# Mutating an antibody Fv against an ArnR1-like domain

The target is the ArnR1-like winged helix-turn-helix domain-containing protein from Ignisphaera aggregans.

Target sequence: MNRKRNKLLIVMDILETLSRESIAPTRLAIHVNMPYDRLINILRELESKGLIKIVDGSHSRSVVLTDKGLKLLEELRRIKNILSEYGLL

Starting heavy chain (HC) and light chain (LC), each numbered sequentially: VH: EVQLLESGGGLVQPGGSLRLTCATSGFTISDYRMSWVRQAPGKGLEWVSSYGAGVDYTYYADSVKGRFTISRDNSKSTLSLHMNSLRAEDSALYFCAKVLEPYVPGRAFDSWGQGTLVTVSS VL: DIQMTQSPSTLSASVGDRVTITCRASQSISNYRAWYQQKPGKAPKLLIYTADNLYSGVPSRFSGSGSGTEFTLTISSLQPDDFATYYCQHSEGAYYTFGQGTKVEIK

Folding the sequences together gives this model.
Amino acid sequence: MNRKRNKLLIVMDILETLSRESIAPTRLAIHVNMPYDRLINILRELESKGLIKIVDGSHSRSVVLTDKGLKLLEELRRIKNILSEYGLL
Amino acid sequence: EVQLLESGGGLVQPGGSLRLTCATSGFTISDYRMSWVRQAPGKGLEWVSSYGAGVDYTYYADSVKGRFTISRDNSKSTLSLHMNSLRAEDSALYFCAKVLEPYVPGRAFDSWGQGTLVTVSS
Amino acid sequence: DIQMTQSPSTLSASVGDRVTITCRASQSISNYRAWYQQKPGKAPKLLIYTADNLYSGVPSRFSGSGSGTEFTLTISSLQPDDFATYYCQHSEGAYYTFGQGTKVEIK
């Protein structure tokens, strides 16, 4: 769909991306097609809930998915599959 | 200093059961993904199971799913592997391992125990 | 599924040689890639994590590189302490896959 994503779809896009790679916040913003300032606010919220972690390196930051975030992603995938089985996606 | 010490290995008949224990110190066990990795004699490394960091979620290799159960006791700082329905192919040195960074899945194992040997033979 | 092939299986080299060990995946993989050294009767030791980061205390002659489907461990000048078996590893989500190992023997 090329319409605006709701927050759930945005969060799922973020978690899906992080399940495959650790990534700098600037590159993650490009990957999920979102302005940097909006992404940073979402990441801080997700980090406060323990779903992701922003890891500081000497010269760069990266965003990584926690085990709690991975669990949420797995539940979201399961729900998506169920909805697809009923033709609701 | 991070330390991991496995115990509970031994000789067991096919179909038998064993409980492996990994005593840990020098870190908060619940902050890290903890894993069991095994190595059959003369063979390479094979991941067996992991206990998630900061959660009560568990993960298993397909080869052991349904037969092995991983558990964590945060108050005793121990990781355990309950192995049931053991087969000859489960014979290996079993290592306990800790990931490098807290709360981050899929990271490399920076600390390993010495391993405990499991031999499944009649 | 992603298949991992590590090569060579065995490598003979002299002290001072540049040694390269390759791990190849059947498709592009994540940057959660690592290298371990293991000596007989010992647990593995982490050398390289997240593709190219040198683990604390590992000599600088060890380096990791590669992208896409291949990644390598390089020892720039082999030392007597470096004969061991080396394993590549990648992870995706909750799952880990190791290469079959490369035994480095000193001539």

All structures and binding effects here are computed, not measured.

## LC CDR1 and the HC loops

Could Y to V at LC position 32 cost the starting design some of its grip? Yes, the predicted grip loosens. The tyrosine lies against target R20, E21 and S22 and hydrogen-bonds to the S22 backbone. Valine is probably too short to cover that stretch, though the variant cannot be placed reliably. The starting design remains the current lead.

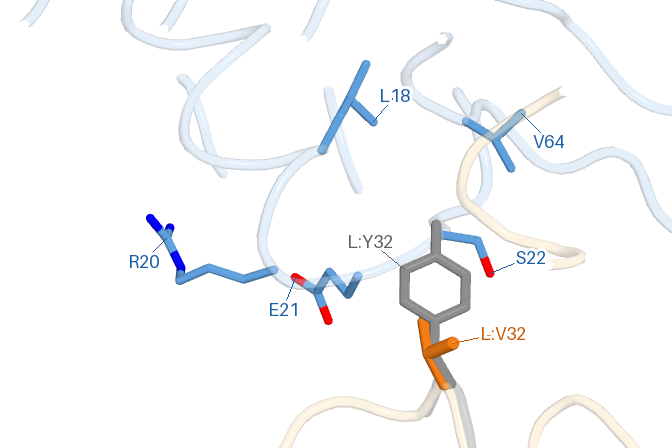
Y to V at LC position 32, overlaid on the earlier pose near target R20, E21 and S22, with the old side chain gray, the new one orange and target residues blue. These views use one predicted model apiece and draw its polar contacts as dashes; the text goes by what most predictions agree on, which may be fewer bonds.

Which direction does binding move with P to K at HC position 102? Nowhere; the prediction stays about flat. Proline and lysine both only graze target K53, which may be why the added positive charge matters little. Proline stays.

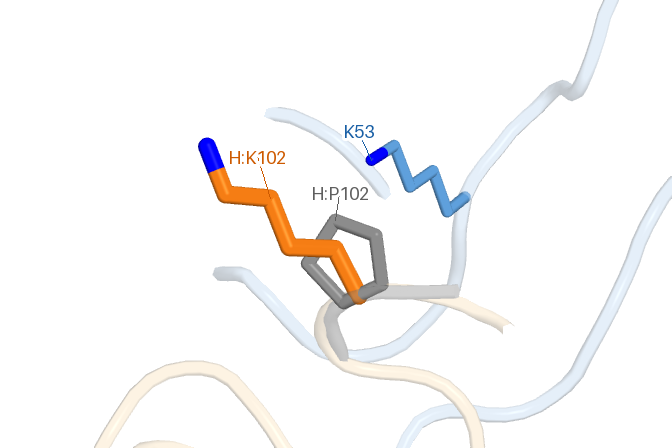
P to K at HC position 102, with target K53.

Does A to T at HC position 53 reduce affinity? Yes, predicted affinity falls sharply. The alanine's backbone hydrogen-bonds to target D67, and a branched side chain may crowd that close approach. The variant's pose is too uncertain to confirm this, and alanine stays.

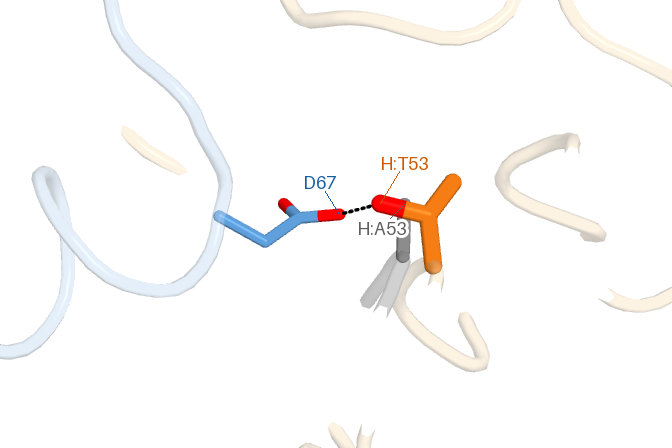
A to T at HC position 53, with target D67.

## Around target S19 to S22 and L70 to E74

Does G to A at LC position 93 make the binder bind better? Yes, predicted binding goes up. Glycine hardly reaches target S19 and L70, whereas alanine rests against both, suggesting that its methyl fills a small gap. HC Y57 also gains target E74, HC Y59 hydrogen-bonds to target D67, and LC S30 meets target E21, although LC Y32 loses its hydrogen bond. This becomes the current lead.

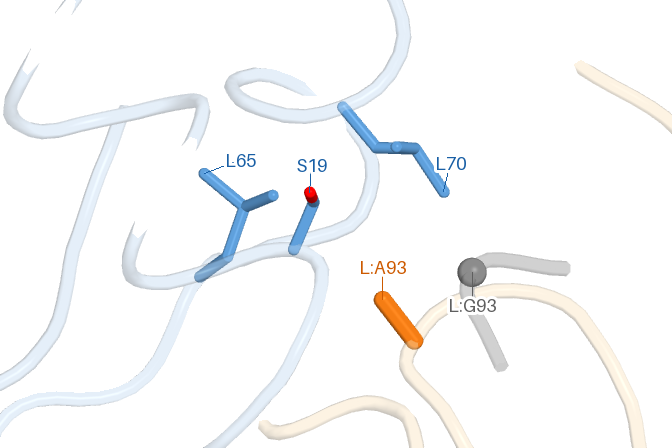
G to A at LC position 93, with target S19 and L70.

Could Y to L at HC position 57 cost some grip? Yes, the modelled grip loosens. Tyrosine spans target K71 and E74, while leucine keeps only K71, and LC A93 slips off target S19. A flat ring probably covers these long helix side chains better. Tyrosine stays.

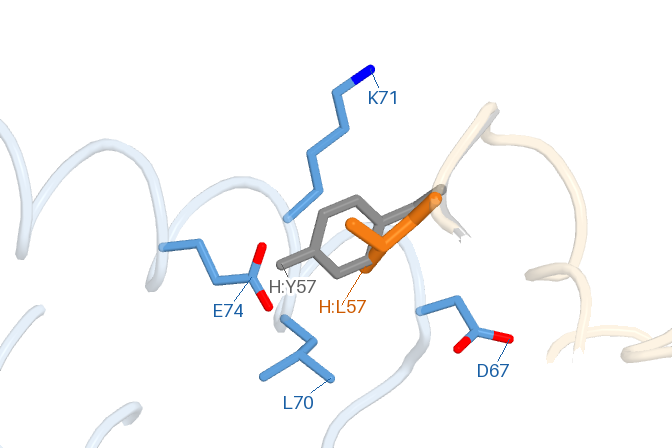
Y to L at HC position 57, with target K71 and E74.

Which way does binding move with S to Y at LC position 30? Upward, in the prediction. In the current lead, serine contacts only target E21. Tyrosine lies against both R20 and E21, plausibly using their aliphatic stems, and LC Y32 also picks up target R20. The mutation joins LC A93 in the current lead.

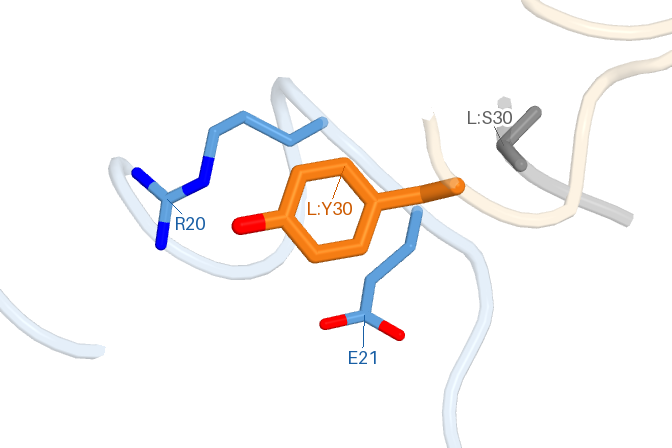
S to Y at LC position 30, with target R20 and E21.

Does Y to R at LC position 32 reduce affinity? Yes, predicted affinity drops. Of target R20, E21 and S22, arginine retains only E21, and LC N31 loses its hydrogen bond to the target S22 backbone. Together with the valine trial, this suggests that the ring's broad face matters more than length or a charge opposite to E21. Tyrosine stays.

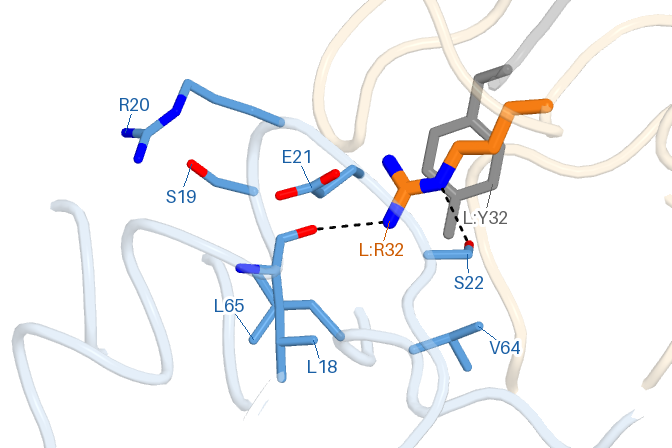
Y to R at LC position 32, with target R20, E21 and S22.

## The target's strands, S22 and the D67 helix

Does Y to G at HC position 103 improve binding? Yes, predicted binding rises. Tyrosine only skims target L65, T66 and D67, and glycine just brushes target K53 and V55. Packing is actually lost between HC Y59 and target D67, HC V104 and target V64, and HC P105 and target L65. The contacts do not explain the gain, though glycine may let CDR3 settle with less strain. The current lead now includes this mutation.

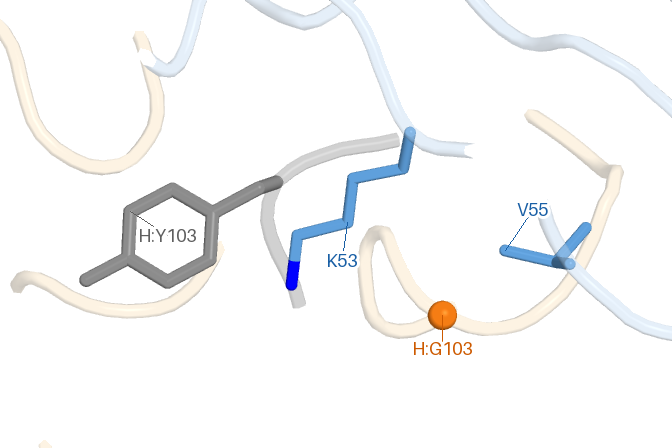
Y to G at HC position 103, with the old binder overlaid on the new pose near target K53 and V55.

Could N to T at LC position 31 weaken the grip? Yes, the computed grip weakens. Asparagine touches target E21 and hydrogen-bonds to both the backbone and side chain of target S22. Threonine keeps all but the side-chain bond, so the amide's reach seems to matter. Asparagine stays.

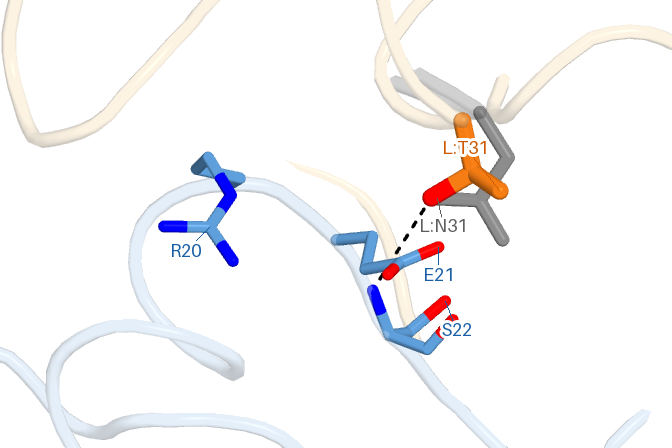
N to T at LC position 31, with target E21 and S22.

Which direction does binding move with R to M at HC position 33? Downward, as modelled. Arginine forms a salt bridge with target D67, while neutral methionine scarcely meets target D67 and L70. HC Y59 also loses its hydrogen bond to that aspartate. The missing charge pair is the likely cost, and arginine stays.

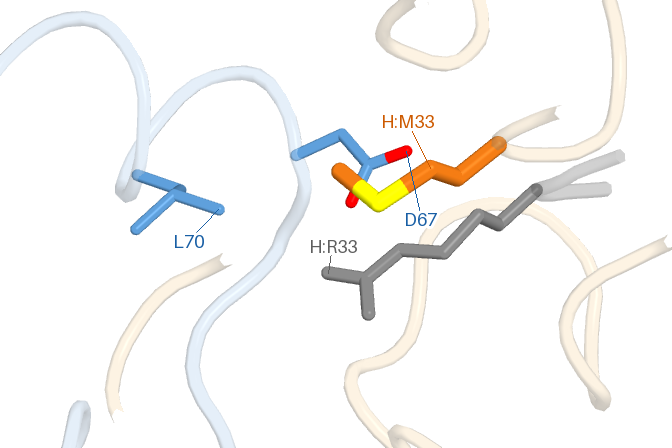
R to M at HC position 33, with target D67 and L70.

Does Y to F at HC position 57 reduce affinity? No, predicted affinity is about unchanged. Phenylalanine covers target K71 and E74 as tyrosine does. Given the leucine result, the ring appears to do the work, with little help from the hydroxyl. The current lead keeps tyrosine.

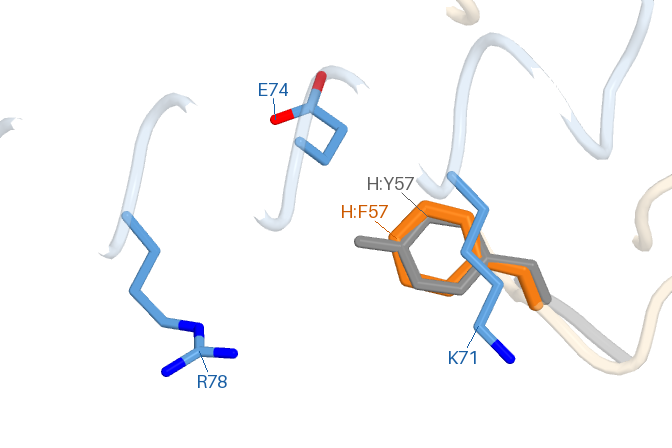
Y to F at HC position 57, with target K71, E74 and R78.

Does P to Y at HC position 105 help the binder bind? No, it is predicted to bind worse. Proline now sits against target V55, but tyrosine leaves that contact and only grazes target D56. HC A53 gains packing on target D67, while HC Y59 loses its bond there. Compact, rigid proline probably fits this spot better, and it stays.

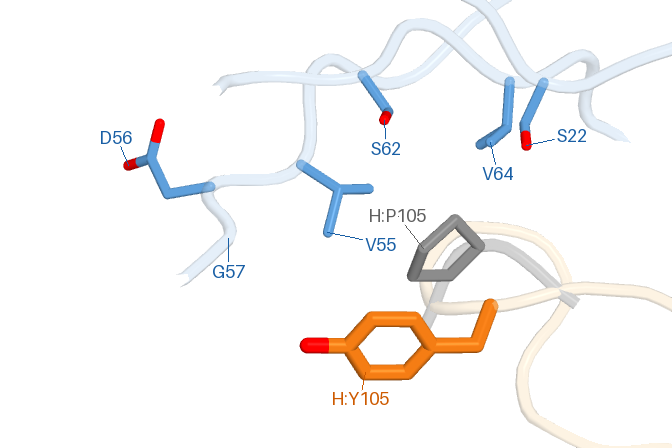
P to Y at HC position 105, with target V55 and D56.

Could A to N at HC position 53 cost some grip? Yes, the predicted grip slackens. The backbone hydrogen bond to target D67 survives, but the amide adds no contact and HC Y59 loses its bond to the same residue. As with threonine, extra bulk may disturb this site. Alanine stays.

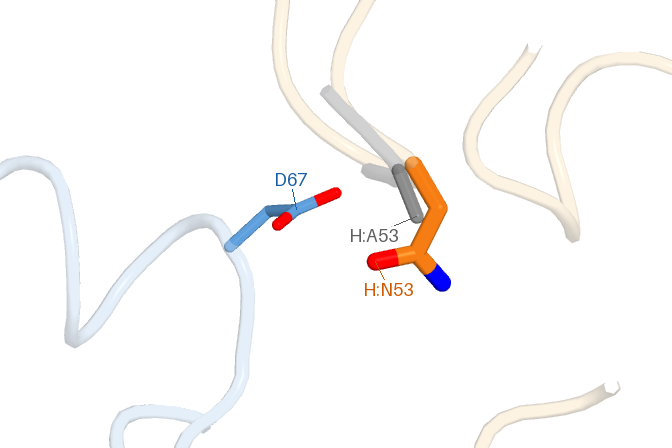
A to N at HC position 53, with target D67.

## Target R20 and E21

Which way does binding move with Y to N at LC position 30? Steeply downward, in the prediction. Asparagine keeps target E21 but trades packing on target R20 for a hydrogen bond to its backbone. LC N31 loses target E21 and both bonds to target S22. HC P105 gains target V64 and LC Y32 bonds to the target S22 backbone, apparently too little compensation for the disrupted loop. Tyrosine stays.

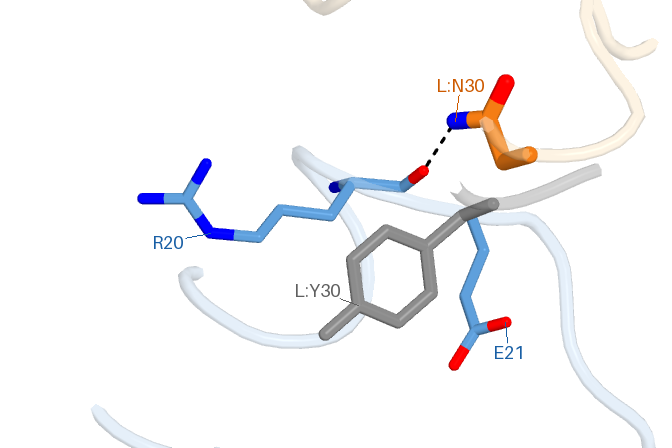
Y to N at LC position 30, with target R20 and E21.

Does Y to Q at LC position 30 reduce affinity? No, predicted affinity stays about level. Glutamine, one carbon longer than asparagine, lies against target R20 and E21 as tyrosine does, suggesting that reach matters more than aromaticity. HC Y59 loses its bond to target D67 here too, so that loss alone need not be costly. The current lead is unchanged.

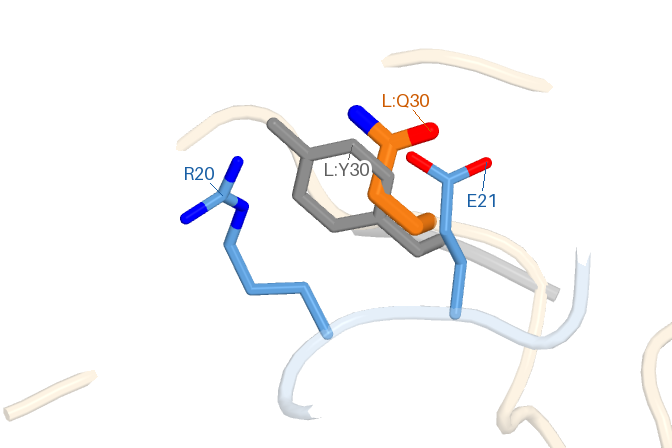
Y to Q at LC position 30, with target R20 and E21.

## HC CDR2 and LC CDR3

Does V to Y at HC position 55 improve binding? No, predicted binding worsens. Valine nestles against target D67 and K68. Tyrosine shifts to target K68 and K71, and the HC Y59 bond to target D67 disappears. The ring may be too large to sit beside the aspartate, and valine stays.

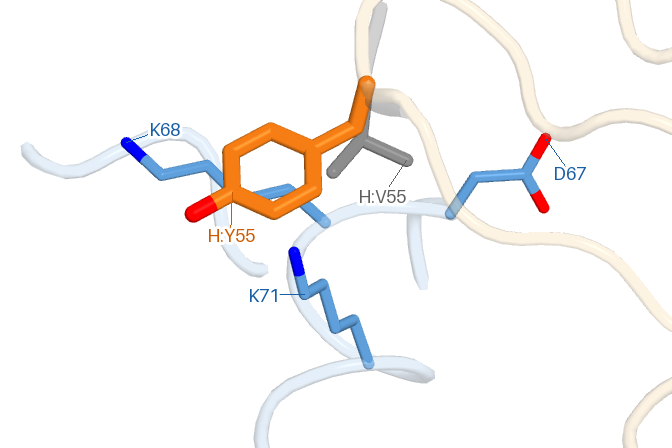
V to Y at HC position 55, with target D67, K68 and K71.

Could A to L at LC position 93 loosen the grip? Yes, the modelled grip loosens. Both residues make a backbone-to-backbone hydrogen bond with target S19, and leucine even adds contact with target R77. These contacts do not explain the decline, but the site may comfortably hold little more than a methyl. Alanine stays.

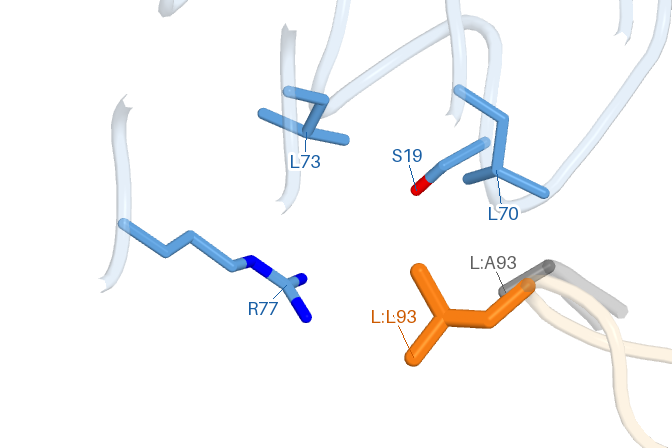
A to L at LC position 93, with target S19, L70 and R77.

Which direction does binding move with A to E at HC position 53? Downward, as computed. Glutamate keeps the backbone bond to target D67 and adds packing and a bond to its backbone, but brings two negative charges together. HC R107 gains a salt bridge with target D67 and HC P105 meets target S22 and V64, while LC N31 loses target E21. Repulsion probably compounds the crowding suspected with threonine and asparagine. Alanine stays.

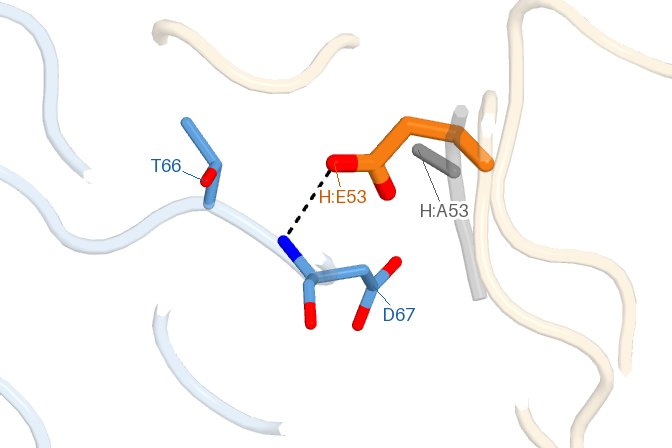
A to E at HC position 53, with target T66 and D67.

## What this target wants from a binder

The best design carries G to A at LC position 93, S to Y at LC position 30 and Y to G at HC position 103. It is predicted to bind far better than the starting design, with a confidently modelled interface.

Its sequences: VH: EVQLLESGGGLVQPGGSLRLTCATSGFTISDYRMSWVRQAPGKGLEWVSSYGAGVDYTYYADSVKGRFTISRDNSKSTLSLHMNSLRAEDSALYFCAKVLEPGVPGRAFDSWGQGTLVTVSS VL: DIQMTQSPSTLSASVGDRVTITCRASQSIYNYRAWYQQKPGKAPKLLIYTADNLYSGVPSRFSGSGSGTEFTLTISSLQPDDFATYYCQHSEAAYYTFGQGTKVEIK

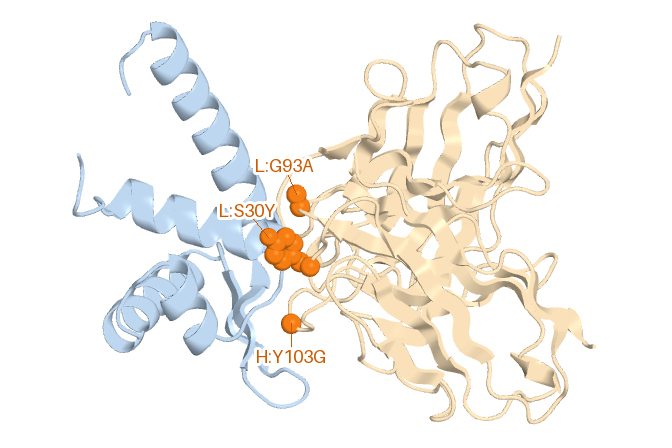
The whole final complex, with the target pale blue, the binder pale orange and the side chains that differ from the start as orange spheres.

Around target D67, the predictions favor a salt-bridging arginine at HC 33, a small alanine at HC 53 and a compact valine at HC 55. Target K71 and E74 suit an aromatic ring at HC 57. In HC CDR3, glycine at 103 and proline at 105 are favored, while 102 tolerates lysine.

Along target R20 to S22, the predictions favor tyrosine or glutamine at LC 30, a hydrogen-bonding asparagine at LC 31 and tyrosine at LC 32. Beside target S19, alanine at LC 93 fares better than glycine or leucine. HC Y59, HC R107 and LC E92 also contact the target, but their alternatives are untested.

The predictions argue against short side chains at LC 30, losing the ring at LC 32 or HC 57, removing the charge at HC 33, and adding bulk at HC 53, HC 55, HC 105 or LC 93. An acid beside target D67 is also disfavored, even when it brings more contacts.